A phenylalanine on a strand of a bacterial HIT domain-containing protein marks this binding site, with a helix and an acidic loop beside it. The binder is a nanobody, numbered sequentially along its chain. Every structure and outcome here is computed, and none is measured.

Target: MKDCIFCRIIKGEIPKQFDFESDVLVVFPDINPSADIHLLIVPKQHIEAIESIEKEHARLLFEVYQTVSSLVAKNNLKDNFYRVVVNGGKAQHVPHLHFHLLGGQWKKMV

Starting nanobody: QVQLVESGGGLVQAGGSLRLSCTASGRTDSIEQIAWFRQAPGKERDRVSAIYLKTGSTWYHDSVKGRFTISRDNAKNTVYLQMNSLKPEDTAVYYCAASDDFLSTKAEDYDYWGQGTQVTVSS

The predicted pose of the binder on its target:
């Protein structure tokens, strides 16, 4: 969508280097990290919120958690602390579904 | 061990098409992705495209997006690269590579390599 900051990043209208990219998602650091590791996993499709998920998104959701599993390994988080968070309702600040991987030492508990 | 065998290279006129094949054999159950790299004379190996085997998702370098298509045939354990609208700049040795790591992007991250197949695009 034109007004969505994540859609603009995905289209290349806002320059961003991705830690990972496929045809369905991108990964990049949060600009204001809440933990030692704070990565955003963002679907390329504009899905507004978690309640907007449909059966057609099954492959995307599997890849999100496959990507999380690989990032946990890459960042040595298996035997450390990590969380995967989806903010909803008033906690969601960008109306484009995205997943937070938070690892290591937190600044704020979720 | 994993063995990768490429085929389908050759000489083609600009604007033409080729289809490369990569057949994997051996202990392939740990492979997370298969990618095509290319190496032009005097250049490093560059990642052209990838397919992520668990999800079916793909990736393309911007220089080939819209012209190249990666696909697979699970029954034959084969990955294809369909190359359309070929340009002289696509001239290179094309390599099939495989990695146990879903996130691999650079040549040094890939554990298994084919011997390469030459693609030459004449102007």
């Amino acid at each position: 969508m034109k007004d969505c900051i994540f859609c603009r990043i995905i289209k290349g209208e806002i320059p961003k280097q991705f830690d990972f990219e496929s045809d369905v998602l991108v990964v990049f650091p949060d600009i204001n990290p809440s933990a030692d590791i704070h990565l955003l996993i963002v679907p390329k499709q504009h899905i507004e919120a978690i309640e907007s998920i449909e059966k057609e998104h099954a492959r995307l959701l599997f890849e999100v958690y496959q990507t999380v599993s690989s990032l946990v390994a890459k960042n040595n988080l298996k035997d450390n602390f990590y969380r995967v968070v989806v903010n909803g309702g008033k906690a969601q600040h960008v109306p484009h579904l995205h997943f937070h991987l938070l690892g290591g030492q937190w600044k704020k508990m979720v | 061990q994993v063995q990768l065998v490429e085929s389908g290279g050759g000489l083609v006129q600009a604007g033409g098409s080729l289809r490369l094949s990569c057949t994997a054999s051996g202990r392939t159950d740990s492979i997370e992705q298969i990618a095509w790299f290319r190496q032009a004379p005097g250049k490093e190996r560059d990642r052209v495209s990838a397919i992520y085997l668990k999800t079916g998702s793909t990736w393309y370098h911007d220089s080939v997006k819209g012209r190249f298509t990666i696909s697979r045939d699970n029954a034959k354990n084969t990955v294809y690269l369909q190359m359309n609208s070929l340009k002289p700049e696509d001239t290179a040795v094309y390599y099939c590579a495989a990695s146990d790591d879903f996130l691999s992007t650079k040549a040094e991250d890939y554990d298994y390599w084919g011997q390469g197949t030459q693609v030459t695009v004449s102007s």

The nanobody's CDR2 meets target Asp23 and Glu63, while CDR3 covers target Phe20 and the adjacent helix. Each design is compared with the best so far, called the template. Residues are the nanobody's unless marked as the target's.

Here phenylalanine in place of Tyr52 raises predicted binding. Either ring at this CDR2 position rests against target Phe20 and Ser22, so the hydroxyl may cost more to bury than it returns. Phe102 loses contact with target Thr67, but this design becomes the template.

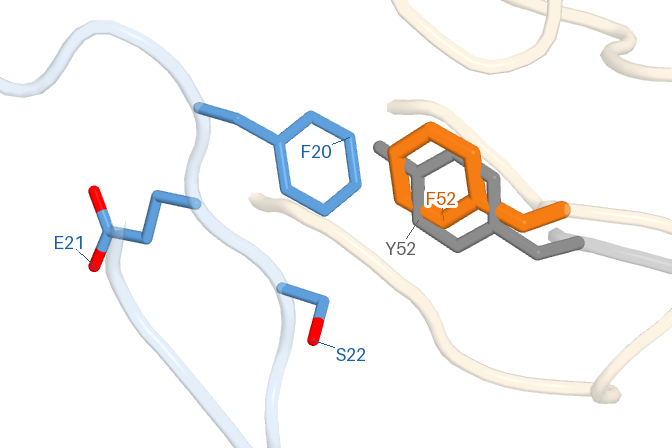
Phenylalanine (orange) in place of Tyr52 (gray), with target Phe20, Glu21 and Ser22 (blue). Dashes in these pictures mark polar contacts in a single prediction; the description keeps to bonds found in a majority of the models.

Modelling glutamate in place of Gln33 and asparagine in place of Asp101 puts the design far below the template. No reliable bound arrangement emerges. Neither original residue, in CDR1 and CDR3 respectively, touches the target consistently, so the contacts do not explain the loss.

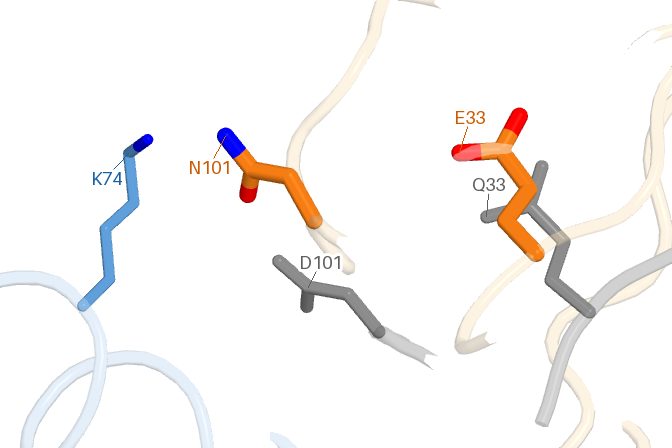
Asparagine in place of Asp101 and glutamate in place of Gln33, with target Lys74.

For leucine in place of Glu32, aspartate in place of Ser57, phenylalanine in place of Trp59 and tyrosine in place of Leu103, predicted affinity declines steeply, and the nanobody's placement becomes uncertain. In the template, Ser57 hydrogen-bonds to target Asp23, Arg59 and Glu63, while Leu103 nestles among target Phe20, Ser70, Leu71 and Lys74. Repulsion at the former spot or crowding at the latter could contribute.

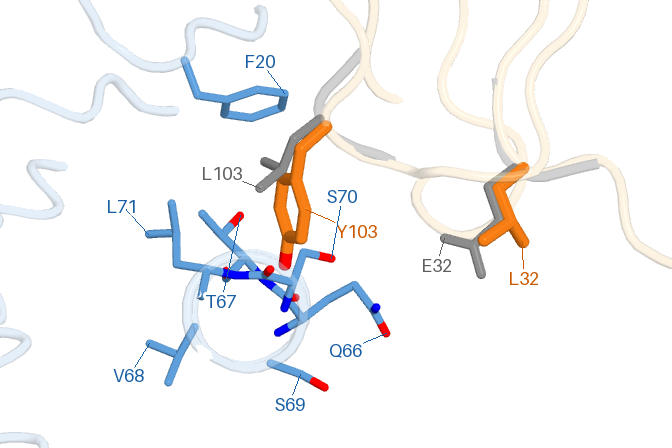
Tyrosine in place of Leu103 and leucine in place of Glu32, overlaid on the template with target Phe20, Gln66 and Leu71.

Put simply, glutamate in place of Ser57 is predicted to make the nanobody stick far less tightly. The complex is left poorly defined. A longer, negative side chain probably cannot replace a small hydroxyl between the target's acidic Asp23 and Glu63.

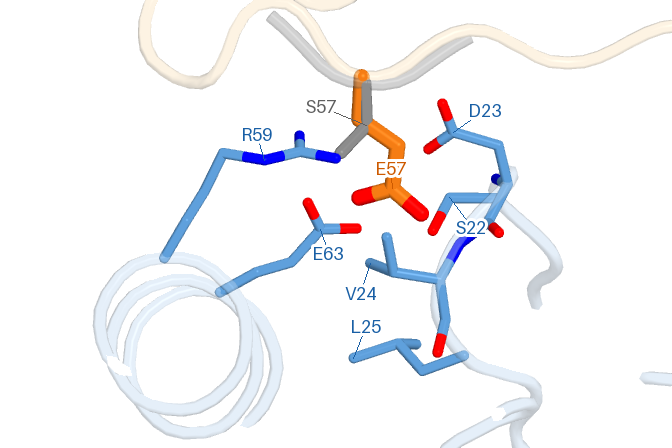
Glutamate in place of Ser57, overlaid on the template with target Asp23, Arg59 and Glu63.

If the template had isoleucine in place of Glu32, tyrosine in place of Phe52, phenylalanine in place of Gly56 and alanine in place of Ser57, predicted binding would be severely compromised. The serine's hydroxyl disappears and the less favored tyrosine returns, but without a trustworthy structure the causes stay entangled.

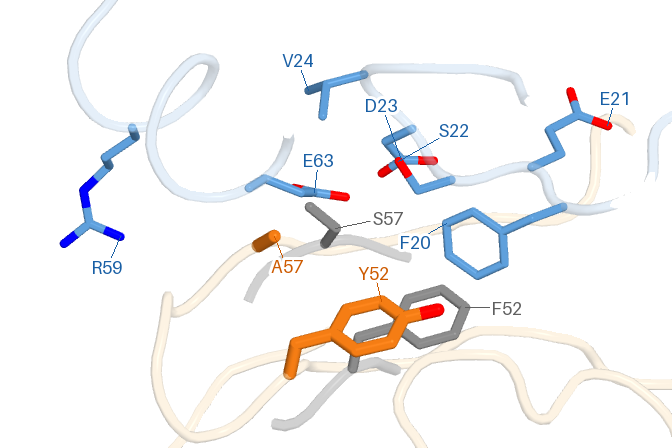
Alanine in place of Ser57 and tyrosine in place of Phe52, with target Phe20, Asp23 and Glu63.

With tryptophan in place of both Phe52 and Phe102, glutamine in place of Gly56 and isoleucine in place of Leu103, the hold is expected to loosen. Both larger rings keep their predecessors' partners, and Trp102 adds a hydrogen bond to target Thr67, which Ile103 also reaches. Added contacts need not mean a better fit, and they leave this decline unexplained.

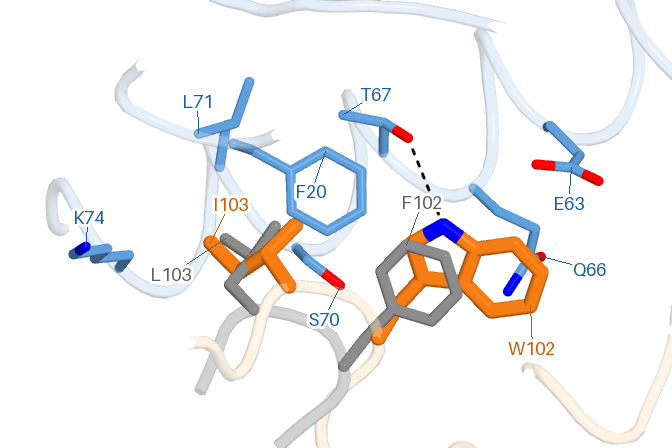
Isoleucine in place of Leu103 and tryptophan in place of Phe102, with target Phe20, Thr67 and Ser70.

Here asparagine in place of Lys54 keeps predicted binding about steady. The CDR2 lysine only grazes target Phe62 and Gln66, whereas asparagine hydrogen-bonds to that glutamine, perhaps merely replacing a bond to water. The template keeps lysine.

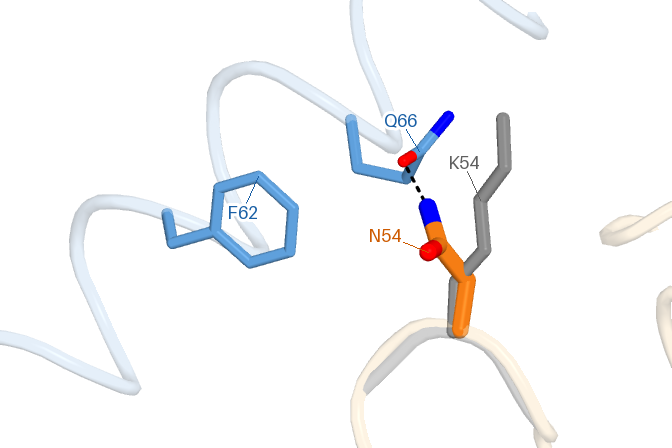
Asparagine in place of Lys54, with target Phe62 and Gln66.

Modelling tyrosine in place of Lys54, alanine in place of Thr55, arginine in place of Ser57 and lysine in place of Leu103 ranks the design far below the template, with no dependable docking. The hydroxyls bonded to target Glu63 vanish, and a charge replaces the leucine against target Phe20. Either change could hurt.

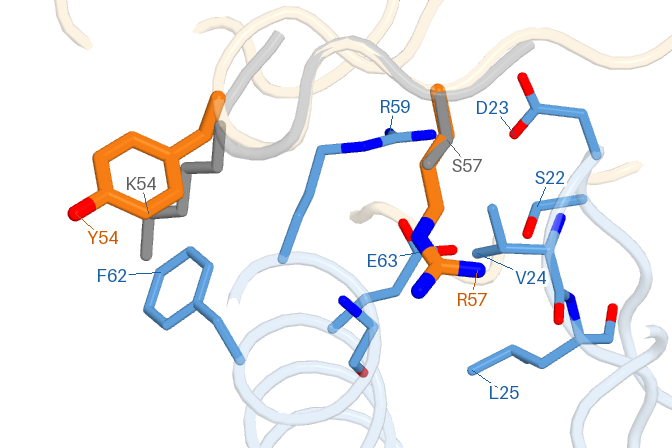
Arginine in place of Ser57 and tyrosine in place of Lys54, overlaid on the template with target Asp23, Phe62 and Glu63.

For serine in place of Lys54, valine in place of Ser57 and leucine in place of both Thr58 and Phe102, computed affinity falls sharply. The binding geometry is unresolved, though valine cannot reproduce serine's side-chain hydrogen bonds, and Leu102 offers target Phe20 no aromatic partner.

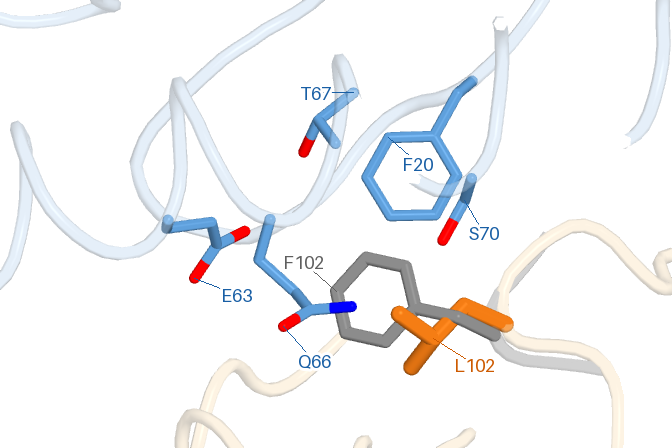
Leucine in place of Phe102, overlaid on the template with target Phe20, Glu63 and Gln66.

Put simply, aspartate in place of Gly56, tyrosine in place of Phe102 and lysine in place of both Thr58 and Thr105 make the modelled nanobody stick far more tightly. Asp56 gains a backbone hydrogen bond with target Arg59, and Lys105 in CDR3 reaches the backbone of target Phe18, where threonine had no lasting contact. Lys58 preserves the backbone pairing with target Asp23. Tyr102 stays against target Phe20 and Gln66, trading target Glu63 for Ser70.

The wider footprint may outweigh the hydrogen bond that Thr55 loses to target Glu63, though no single mutation can claim the gain. All four enter the template.

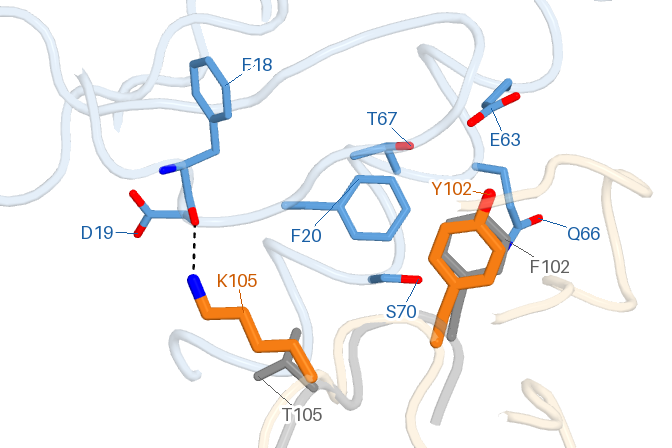
Tyrosine in place of Phe102 and lysine in place of Thr105, with target Phe18, Phe20 and Gln66.

If this template had asparagine in place of Ser57, predicted binding would suffer greatly. The amide bonds to target Ser22 and Glu63 and touches target Val24, but gives up serine's bond to target Arg59. Lys65 also nears the like-charged target Lys44. Even a modestly larger polar group seems to fit poorly.

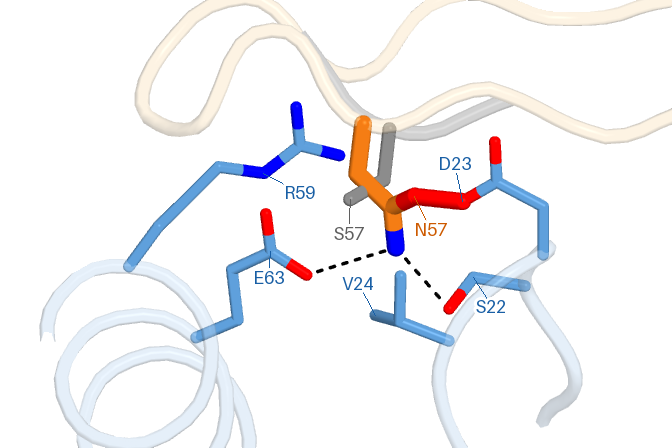
Asparagine in place of Ser57, with target Ser22, Val24, Arg59 and Glu63.

With isoleucine in place of Thr55, the predicted hold loosens. Packing against target Phe62 and Glu63 survives, but the contact with target Gln66 and the backbone bond to target Arg59 go, as does part of Lys58's bonding to target Asp23. The extra bulk may displace CDR2.

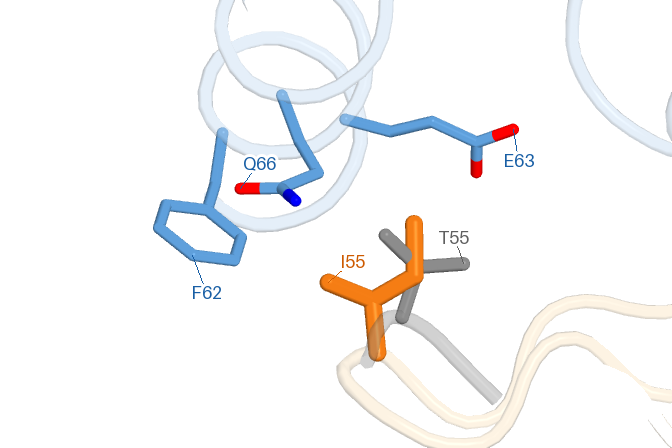
Isoleucine in place of Thr55, with target Phe62, Glu63 and Gln66.

Here threonine in place of Lys58 and arginine in place of Lys105 lower predicted binding. Position 58 keeps its backbone bonds to target Asp23, and arginine reaches the backbone of target Asp19 as well as Phe18. Lys65 again approaches target Lys44, but the mutated residues' own contacts offer no explanation.

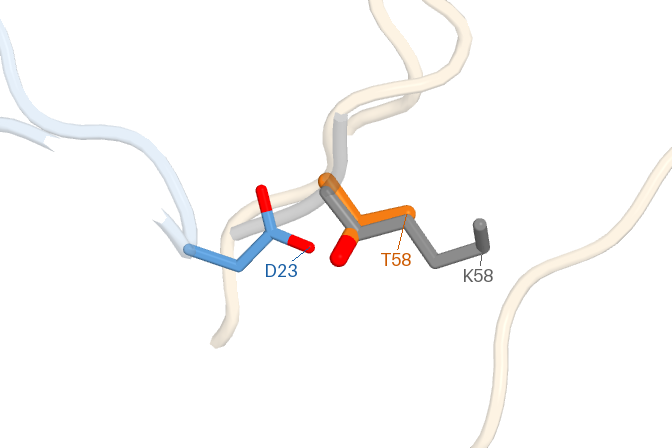
Threonine in place of Lys58, with target Asp23.

Modelling histidine in place of Lys54 and proline in place of Ser57 sets the design below the template. Histidine gives up lysine's contact with target Gln66. Proline leans on target Val24 and Glu63 without serine's hydrogen bonds, a loss perhaps cushioned by new bonds from Thr55 and Tyr102 to that glutamate.

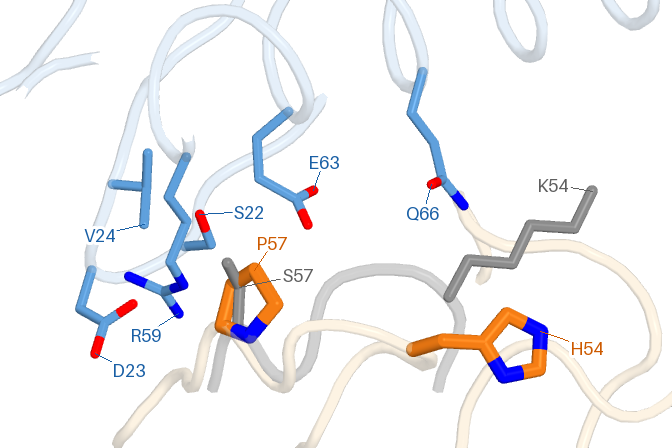
Proline in place of Ser57 and histidine in place of Lys54, with target Val24, Glu63 and Gln66.

For valine in place of Thr55, serine in place of Asp56, arginine in place of Ser57 and threonine in place of Lys105, expected affinity drops heavily, and no convincing complex forms. The three replaced CDR2 residues all bond to target Arg59 in the template, and threonine is probably too short to reach target Phe18.

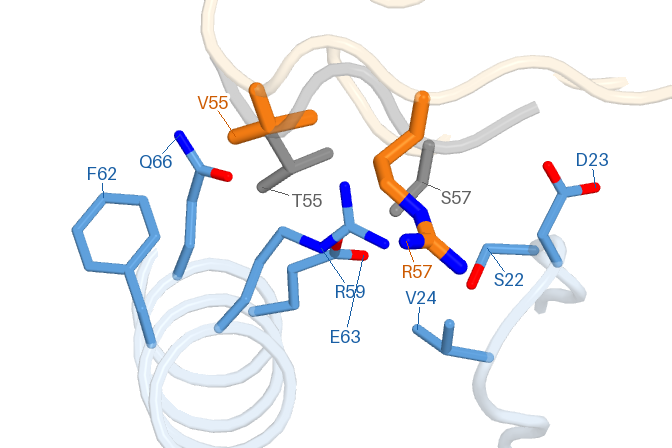
Arginine in place of Ser57 and valine in place of Thr55, with target Asp23, Arg59 and Glu63.

Provided it has lysine in place of Tyr102 and alanine in place of Ser104, the nanobody's hold is predicted to tighten. Like the ring before it, lysine lies against target Phe20, but it also forms a salt bridge with target Glu63 and hydrogen bonds to target Gln66 and Thr67. Position 104 has no persistent contact before or after. Lysine's chemistry plausibly suits this partly oily, partly acidic spot, although the mutations are not tested apart. Both are kept.

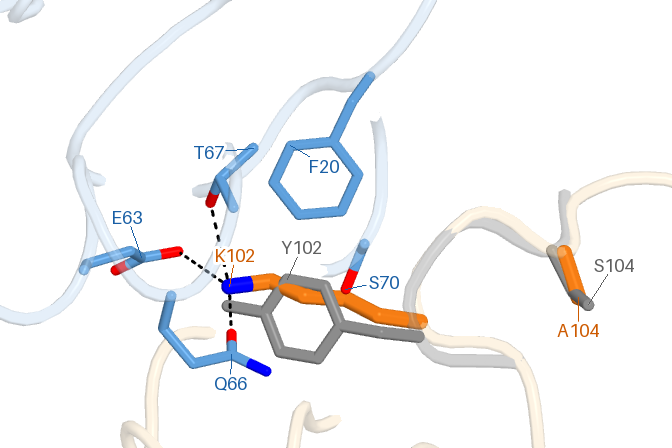
Lysine in place of Tyr102 and alanine in place of Ser104, with target Phe20, Glu63, Gln66 and Thr67.

This design is the best overall, carrying Phe52, Asp56, Lys58, Lys102, Ala104 and Lys105, and it is predicted to bind far better than the start, with a confidently modelled interface.

Final nanobody: QVQLVESGGGLVQAGGSLRLSCTASGRTDSIEQIAWFRQAPGKERDRVSAIFLKTDSKWYHDSVKGRFTISRDNAKNTVYLQMNSLKPEDTAVYYCAASDDKLAKKAEDYDYWGQGTQVTVSS

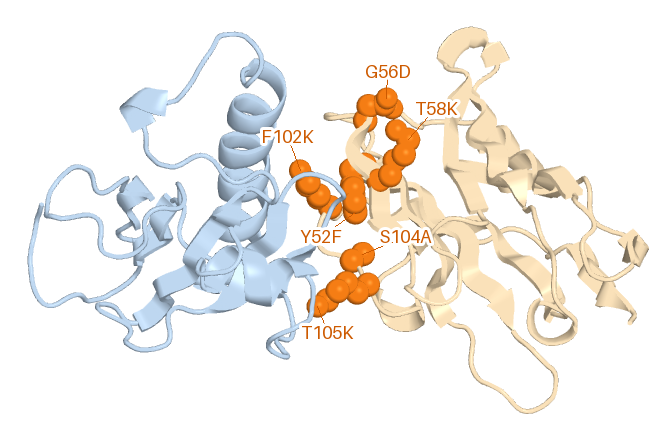
The final complex, with the target pale blue, the nanobody pale orange and the mutated side chains as orange spheres.

The predictions favor a binder that surrounds target Phe20 with nonpolar surface, supplied by Phe52, Leu103 and the stem of Lys102, whose positive tip meets target Glu63. In CDR2 they favor small hydroxyl side chains at 55 and especially 57, and a backbone at 58 that pairs with target Asp23. Asp56, Lys58 and a Lys105 that reaches target Phe18 are supported as part of a group. They argue against enlarging or charging position 57, putting a bulkier hydrophobic group at 55, or treating extra contacts as evidence of improvement.